Scientist: The target is Thiamine-binding protein domain-containing protein: MSVLLQMAMFPTDKSESKSKEVSEVIKIIKDSGMNYQLTSMATIIETSTMKEALALVEKCYLRLEELGCSRVYATLNFDIRIGHENRLKTKIESVEKHIGEVSK

The starting nanobody is: QGQLVESGGGLVQPGGSLRLSCADAGSTSGIAGMGWYRQAPGKERELVARIWRVLGPDYADFVKGRFTISRDNAKSTLYLQMNSLKPEDTAMYYCAKRARVGRGRSEYYWGQGTRVTVSA

A model of the two together, with the target as the first chain:
């Protein structure tokens, strides 16, 4: 199973310290061992189960709570496919088969 | 990446116990998790138990509290304590680690396996 999660998560009650809190969320994703890609608007994460994806989301939120954030905004978009794997790579490769190399 | 060495398998009666060990002589940097998988003849390899560094332990449903995974970081060794063993637990048991290989990418690295036989 391949669970793609597009996530943006950040505090809405902070000023400059916001970039530090967002970096802490990204560090949790980086250290999780899940394949991921940081983009300018969101982080794309691939897990093999929905349980792993949801546990990672909760861990990221709890970190912000630990840092004293009193209001958090998050968007979560899921694309789930049974019997698939490595879709972070293969979705891009499928486009490249049709139009050649893309920025990534 | 052939640096994982399992031990502790063997023959045991139903209801018995074994402790599997997995020594990791490789790099400790970038390891996100370690786990135990098993494969019985004619079946696919399946997760038994895994420790994610960030997310903690995760057990397959069939374990039902009988097995406990643990890691001794000082010895770079992963353990699986197996209690209340059943004939259905007969399989080759593999250690695996998940380690970062590049930007945002990780891969699994596998040991050679240790055999567990539970026979009446």
């Amino acid at each position: 199973m391949s669970v793609l999660l597009q996530m943006a998560m950040f505090p809405t009650d902070k000023s400059e310290s916001k970039s530090k809190e967002v970096s802490e969320v990204i560090k949790i994703i980086k250290d999780s061992g899940m394949n991921y890609q940081l983009t300018s608007m969101a982080t794309i994460i691939e897990t093999s189960t929905m349980k792993e994806a949801l546990a990672l989301v909760e861990k990221c939120y709890l970190r912000l709570e630990e840092l004293g954030c009193s209001r958090v905004y998050a968007t979560l978009n899921f694309d789930i496919r049974i019997g698939h794997e490595n879709r972070l790579k293969t979705k891009i490769e499928s486009v490249e088969k049709h139009i050649g190399e893309v920025s990534k | 990446q052939g640096q994982l060495v399992e031990s502790g398998g063997g023959l045991v009666q139903p209801g018995g116990s074994l402790r599997l060990s997995c020594a990791d002589a490789g790099s400790t940097s970038g390891i996100a998790g370690m786990g135990w998988y098993r494969q019985a003849p004619g079946k696919e390899r399946e997760l038994v138990a895994r420790i994610w560094r960030v997310l903690g332990p995760d057990y397959a449903d069939f374990v039902k509290g009988r097995f406990t995974i643990s890691r001794d970081n000082a010895k770079s060794t992963l353990y699986l304590q197996m209690n209340s063993l059943k004939p259905e637990d007969t399989a080759m048991y593999y250690c695996a680690k998940r380690a970062r290989v590049g930007r945002g990418r990780s891969e699994y690295y596998w040991g050679q396996g240790t055999r567990v036989t539970v026979s009446a």

Colleague: Every structure and binding outcome here comes from computation rather than measurement.

Scientist: Numbering sequentially along each chain, the first trial is Trp52Arg in the binder's CDR2, where tryptophan rests against target Met34. Describe the predicted binding consequence.

Colleague: Decline, and a large one. The variant has no reliable modelled pose. A flexible, charged side chain probably cannot replace a broad ring against methionine.

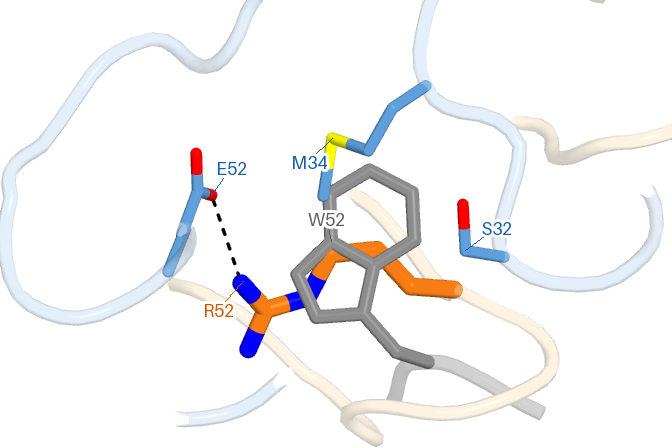
Trp52Arg, with the old side chain gray, the new one orange, and target Ser32, Met34 and Glu52 blue. Throughout, dashed lines are the polar contacts of just the one model drawn; a bond that most other predictions lack is treated as absent in the text.

Scientist: Arg105Leu replaces a CDR3 arginine that touches target Asn35 and Lys89 and hydrogen-bonds to Asn86. Is this variant expected to bind worse?

Colleague: No, better, so it becomes the parent sequence. Leucine loses the hydrogen bond but keeps the packing, while binder Leu55 and Arg100 gain contacts. Removing a positive charge beside target Lys89 may help.

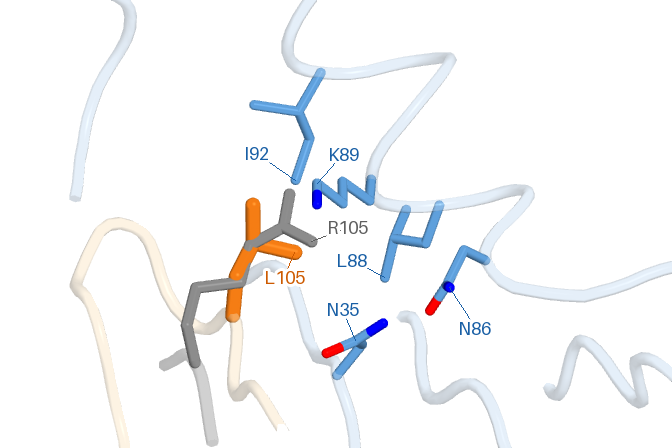
Arg105Leu beside target Asn35, Asn86 and Lys89.

Scientist: Binder Trp52 now meets target Met34 and Glu52. In CDR3, Arg100 hydrogen-bonds to the target backbone at Ile29, Lys30 and Met34, and lies against Gly33 and Tyr36. Would Trp52Ser with Arg100Glu be a step backward?

Colleague: Yes, predicted binding worsens sharply, and no dependable pose emerges. Losing the ring could be enough, as the first trial suggests, but the glutamate's share is unknown.

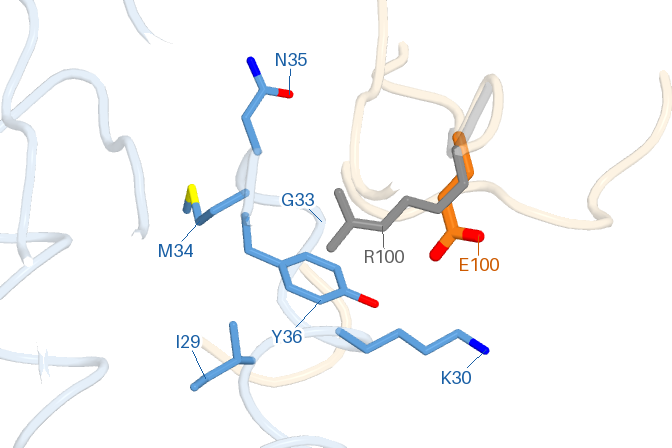
Arg100Glu near target Ile29, Lys30, Gly33 and Tyr36.

Scientist: Ser106Ala changes a CDR3 serine whose side chain hydrogen-bonds to the backbone of target Gly33, and whose backbone bonds to target Asn35. What is the predicted consequence, briefly?

Colleague: A steep decline, with the binder's placement uncertain. Alanine lacks only the hydroxyl, so that group's bond to the target backbone probably anchors the loop.

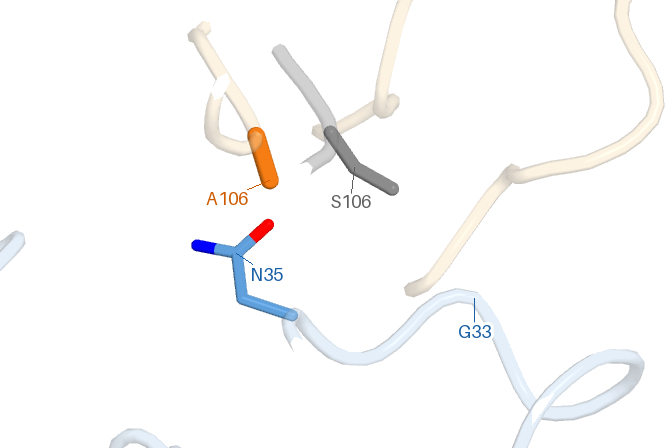
Ser106Ala beside target Gly33 and Asn35.

Scientist: Ala32Tyr comes with Val54Arg. In CDR1, Ala32 grazes target Asp31, Ser32 and Gly33; in CDR2, Val54 sits against target Asp31, Ser32 and Lys59. Is the pair predicted to bind worse?

Colleague: Yes, far worse, with no convincing pose. Tyrosine may crowd a tight spot, and arginine may be repelled by target Lys59, though neither substitution is tested alone.

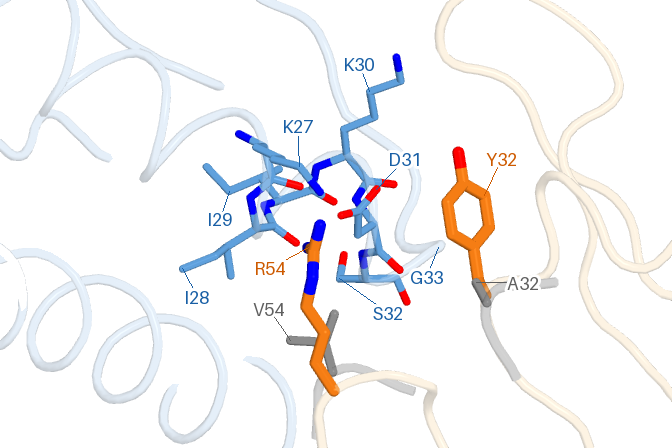
Val54Arg and Ala32Tyr laid onto the parent's pose, near target Lys27 through Gly33.

Scientist: Binder Leu105 lies against target Asn35 and Lys89. Would Leu105Phe be a step backward?

Colleague: Yes, modelled binding worsens. Phenylalanine keeps both contacts and reaches target Leu88, but binder Glu107 loses its salt bridge to target Lys89. The ring may shift the loop at a net cost, even though binder Arg103 also escapes the like charge of target Lys104.

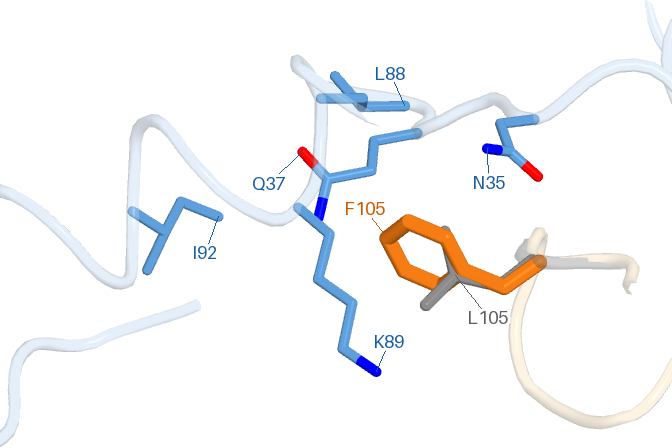
Leu105Phe among target Asn35, Leu88 and Lys89.

Scientist: Leu55Asp alters a CDR2 leucine nestled against target Glu52, Ala55 and Leu56. Sum up the predicted effect.

Colleague: A large decline. The binder cannot be placed with confidence. Aspartate probably fares badly because it puts a charge on a hydrophobic patch of helix, close to the target's negative Glu52.

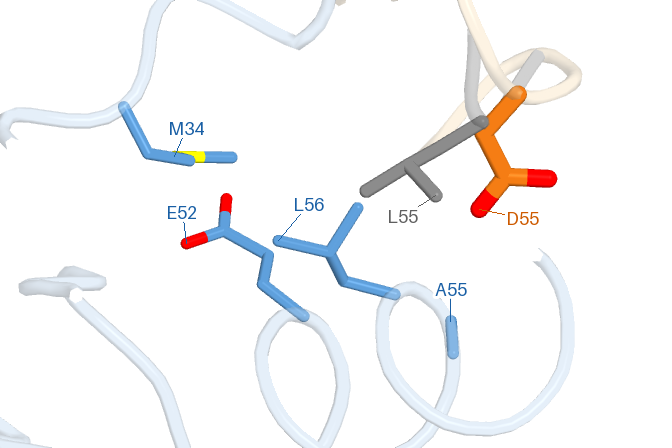
Leu55Asp laid onto the parent's pose, beside target Glu52, Ala55 and Leu56.

Scientist: Next is Asp58Phe with Arg98Ile. In CDR2, Asp58 forms a salt bridge with target Lys51 but sits near Glu52. In CDR3, Arg98 hydrogen-bonds to target Asn35 and the Gly33 backbone. Should we expect weaker binding?

Colleague: No, stronger in the prediction, and both join the parent sequence. Phe58 lies across target Lys51, Glu52 and Ala55, while Ile98 only brushes target Gly33. Trading charge repulsion for packing is a plausible explanation, but the credit cannot be divided between the substitutions.

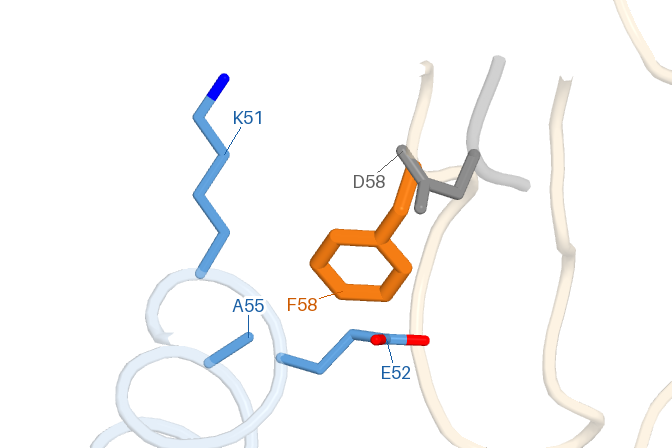
Asp58Phe beside target Lys51, Glu52 and Ala55.

Scientist: In CDR2, Arg50 makes a salt bridge with target Glu52. Binder Trp52 hydrogen-bonds to that glutamate and covers it along with target Gly33 and Met34. Would Arg50Tyr with Trp52Ile set the binder back?

Colleague: Yes, computed binding worsens greatly. Tyr50 touches and hydrogen-bonds to the glutamate, while Ile52 rests only on target Ser32. Losing the charge pair and the tryptophan's coverage likely outweighs a new salt bridge from binder Arg103 to target Glu96.

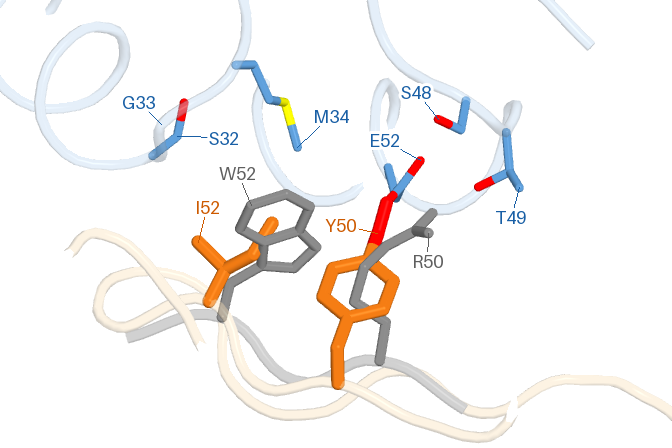
Trp52Ile and Arg50Tyr near target Ser32, Met34 and Glu52.

Scientist: Arg50Trp with Ser106Gly replaces the arginine paired with target Glu52 and the serine bonded to target Gly33 and Asn35. Your short verdict on predicted binding?

Colleague: A severe decline, without a trustworthy pose. Glycine, like alanine, lacks the hydroxyl, and tryptophan cannot form the salt bridge. Either loss could contribute.

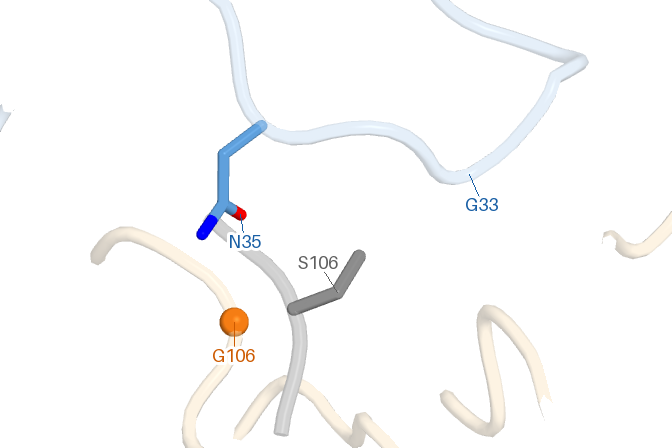
Ser106Gly beside target Gly33 and Asn35.

Scientist: Arg50His with Trp52Tyr again changes the salt bridge to target Glu52 and the ring over target Gly33, Met34 and Glu52. Is this variant expected to bind worse?

Colleague: Yes, worse. Both new residues hydrogen-bond to the glutamate, and Tyr52 still lies against it and target Met34. Keeping an aromatic ring may explain why the drop is smaller than with other replacements of binder Trp52.

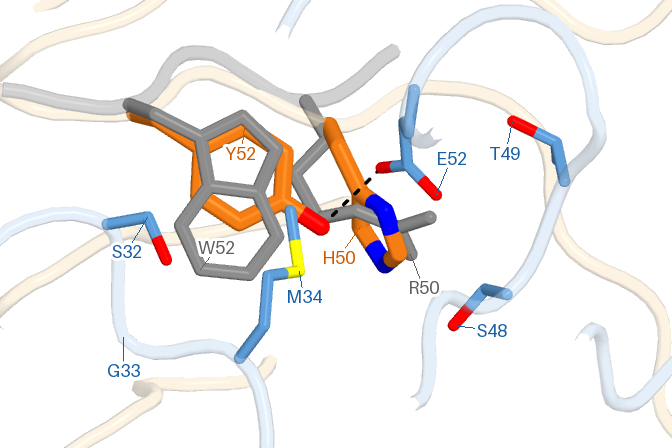
Trp52Tyr and Arg50His near target Gly33, Met34 and Glu52.

Scientist: Binder Val54 contacts target Asp31, Ser32 and Lys59, and binder Phe58 covers target Lys51, Glu52 and Ala55. Would Val54Lys with Phe58Lys be a step backward?

Colleague: Yes, a long one in the prediction, leaving no settled pose. Each substitution puts a positive charge near a target lysine, so repulsion and lost nonpolar packing are both plausible causes.

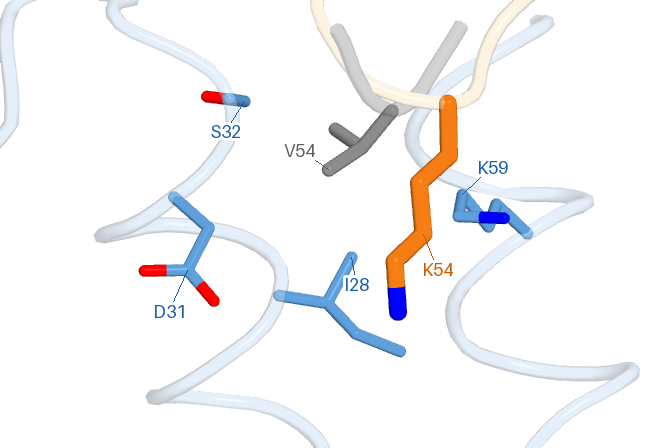
Val54Lys laid onto the parent's pose, near target Asp31, Ser32 and Lys59.

Scientist: Ser106Pro replaces the serine that hydrogen-bonds to target Gly33 and Asn35. Describe the computed consequence briefly.

Colleague: A large decline. Proline just skims target Gly33, and binder Arg100 loses bonds to the target backbone at Ile29, Lys30 and Gly33. With neither a hydroxyl nor a backbone NH to donate, proline probably unseats the loop.

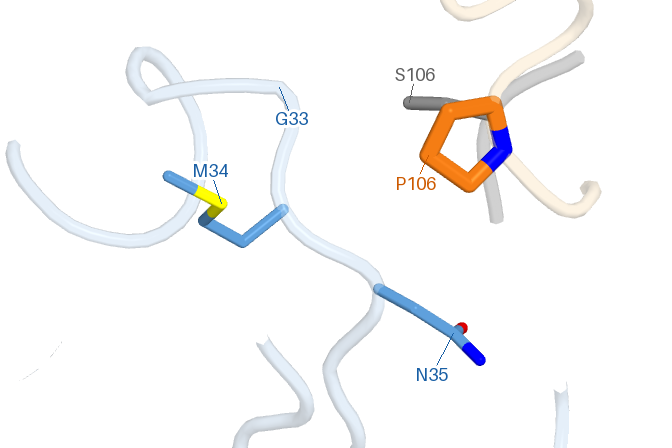
Ser106Pro beside target Gly33, Met34 and Asn35.

Scientist: Arg50Glu comes with Arg103His. Binder Arg50 pairs with target Glu52, while Arg103 in CDR3 hardly reaches target Tyr36. Is binding predicted to be worse?

Colleague: Yes, much worse. Glu50 now faces a like charge, and binder Trp52 loses its packing against target Glu52. His103 stays as peripheral as the arginine, so the charge reversal is the likelier cause, though it is not isolated.

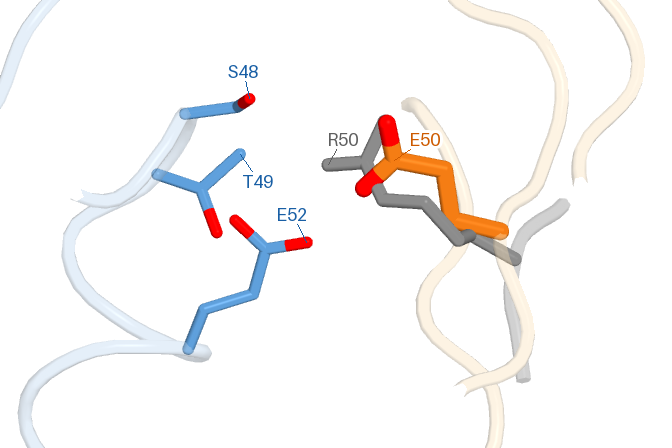
Arg50Glu near target Ser48, Thr49 and Glu52.

Scientist: Binder Arg100 bonds to the target backbone at Ile29, Lys30, Gly33 and Met34 and leans on Gly33 and Tyr36. Binder Leu105 touches target Asn35 and Lys89. Would Arg100Ile with Leu105Tyr be a step backward?

Colleague: No, a predicted step forward, and this becomes the parent sequence. Ile100 settles against target Asp31 and Gly33, while Tyr105 keeps leucine's contacts and adds a hydrogen bond to target Gln37, which phenylalanine could not offer. Together these apparently outweigh the loss of arginine's bonds and of a backbone bond from binder Val54 to target Lys59.

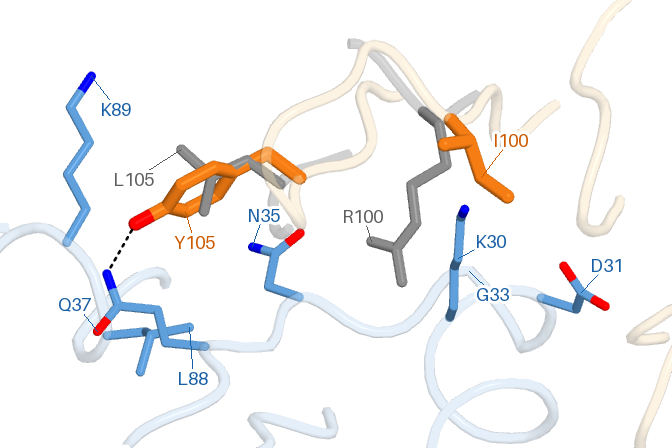
Arg100Ile and Leu105Tyr with target Asp31, Gly33, Asn35, Gln37 and Lys89.

Scientist: Arg50Leu with Tyr105Ala changes the partner of target Glu52 and the ring that meets target Asn35, Gln37 and Lys89. The predicted consequence?

Colleague: Decline. Leu50 makes only glancing contact with target Glu52, as does Ala105 with target Asn35. The lost salt bridge, packing and hydrogen bond could all play a part.

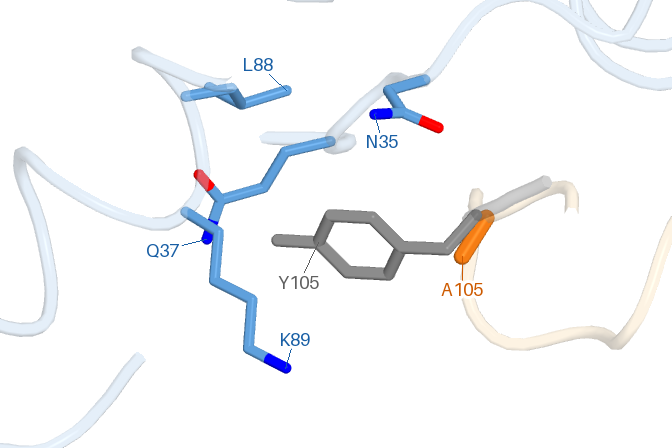
Tyr105Ala near target Asn35, Gln37 and Lys89.

Scientist: Ala32Asn with Arg103Phe alters two light contacts, alanine's with target Asp31, Ser32 and Gly33, and arginine's with target Tyr36. Is this variant expected to bind worse?

Colleague: Yes, far worse, and its pose is unresolved. Such faint contacts do not explain that. Binder position 32 may have little spare room, but both trials that enlarge it carry another substitution.

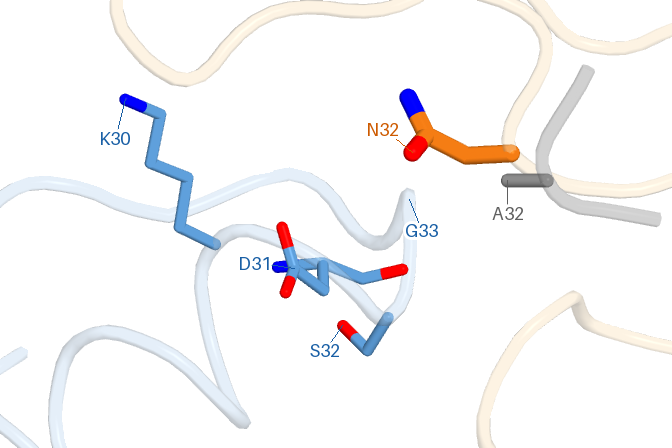
Ala32Asn beside target Asp31, Ser32 and Gly33.

Scientist: Binder Leu55 now rests on target Leu56 and Lys59. Would Leu55Phe lose ground?

Colleague: Yes, a great deal in the prediction. Phenylalanine keeps those contacts and adds target Ser32 and Met34, and binder Val54 regains its backbone bond to target Lys59. The contacts do not account for the drop; perhaps the ring fits only with strain.

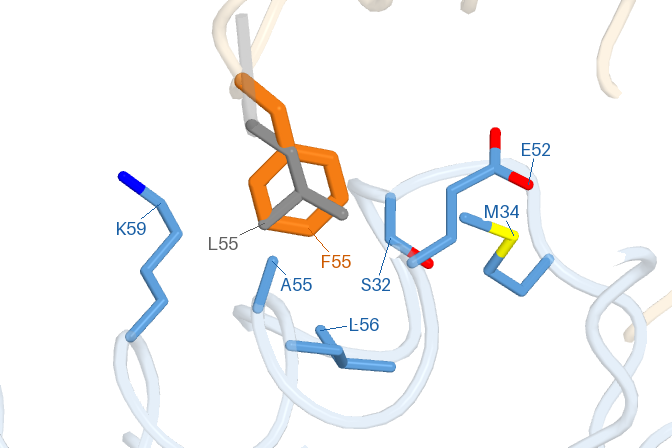
Leu55Phe among target Ser32, Met34, Leu56 and Lys59.

Scientist: Which design is best overall?

Colleague: The one carrying Asp58Phe, Arg98Ile, Arg100Ile and Arg105Tyr relative to the start. It has a confidently modelled interface and is predicted to bind far better than the starting nanobody. Its sequence is: QGQLVESGGGLVQPGGSLRLSCADAGSTSGIAGMGWYRQAPGKERELVARIWRVLGPFYADFVKGRFTISRDNAKSTLYLQMNSLKPEDTAMYYCAKIAIVGRGYSEYYWGQGTRVTVSA

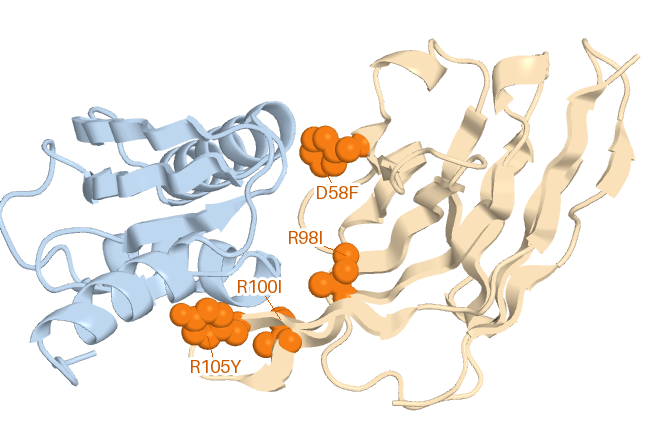
The whole final complex, with the target pale blue, the binder pale orange and the side chains that differ from the start as orange spheres.

Scientist: What does this target want from a binder?

Colleague: In CDR2, the predictions favor a positive Arg50 opposite target Glu52, and the broad ring of Trp52 over target Gly33, Met34 and Glu52. Around these they favor nonpolar side chains: a compact Val54, an aliphatic Leu55 against target Leu56 and Lys59, and Phe58 along the target helix at Lys51 and Ala55.

In CDR3, they favor Ser106, whose hydroxyl reaches the backbone of target Gly33, near a backbone bond from binder Gly104 to target Tyr36. They also favor uncharged residues at binder positions 98, 100 and 105, with tyrosine reaching target Gln37, although the gains from Phe58, Ile98, Ile100 and Tyr105 are seen only in pairs.

The predictions argue against removing the binder's Trp52 ring or Ser106 hydroxyl, and against aspartate or phenylalanine at 55. With less certainty, they disfavor a negative charge at 50, positive charges at 54 and 58, and extra bulk at 32.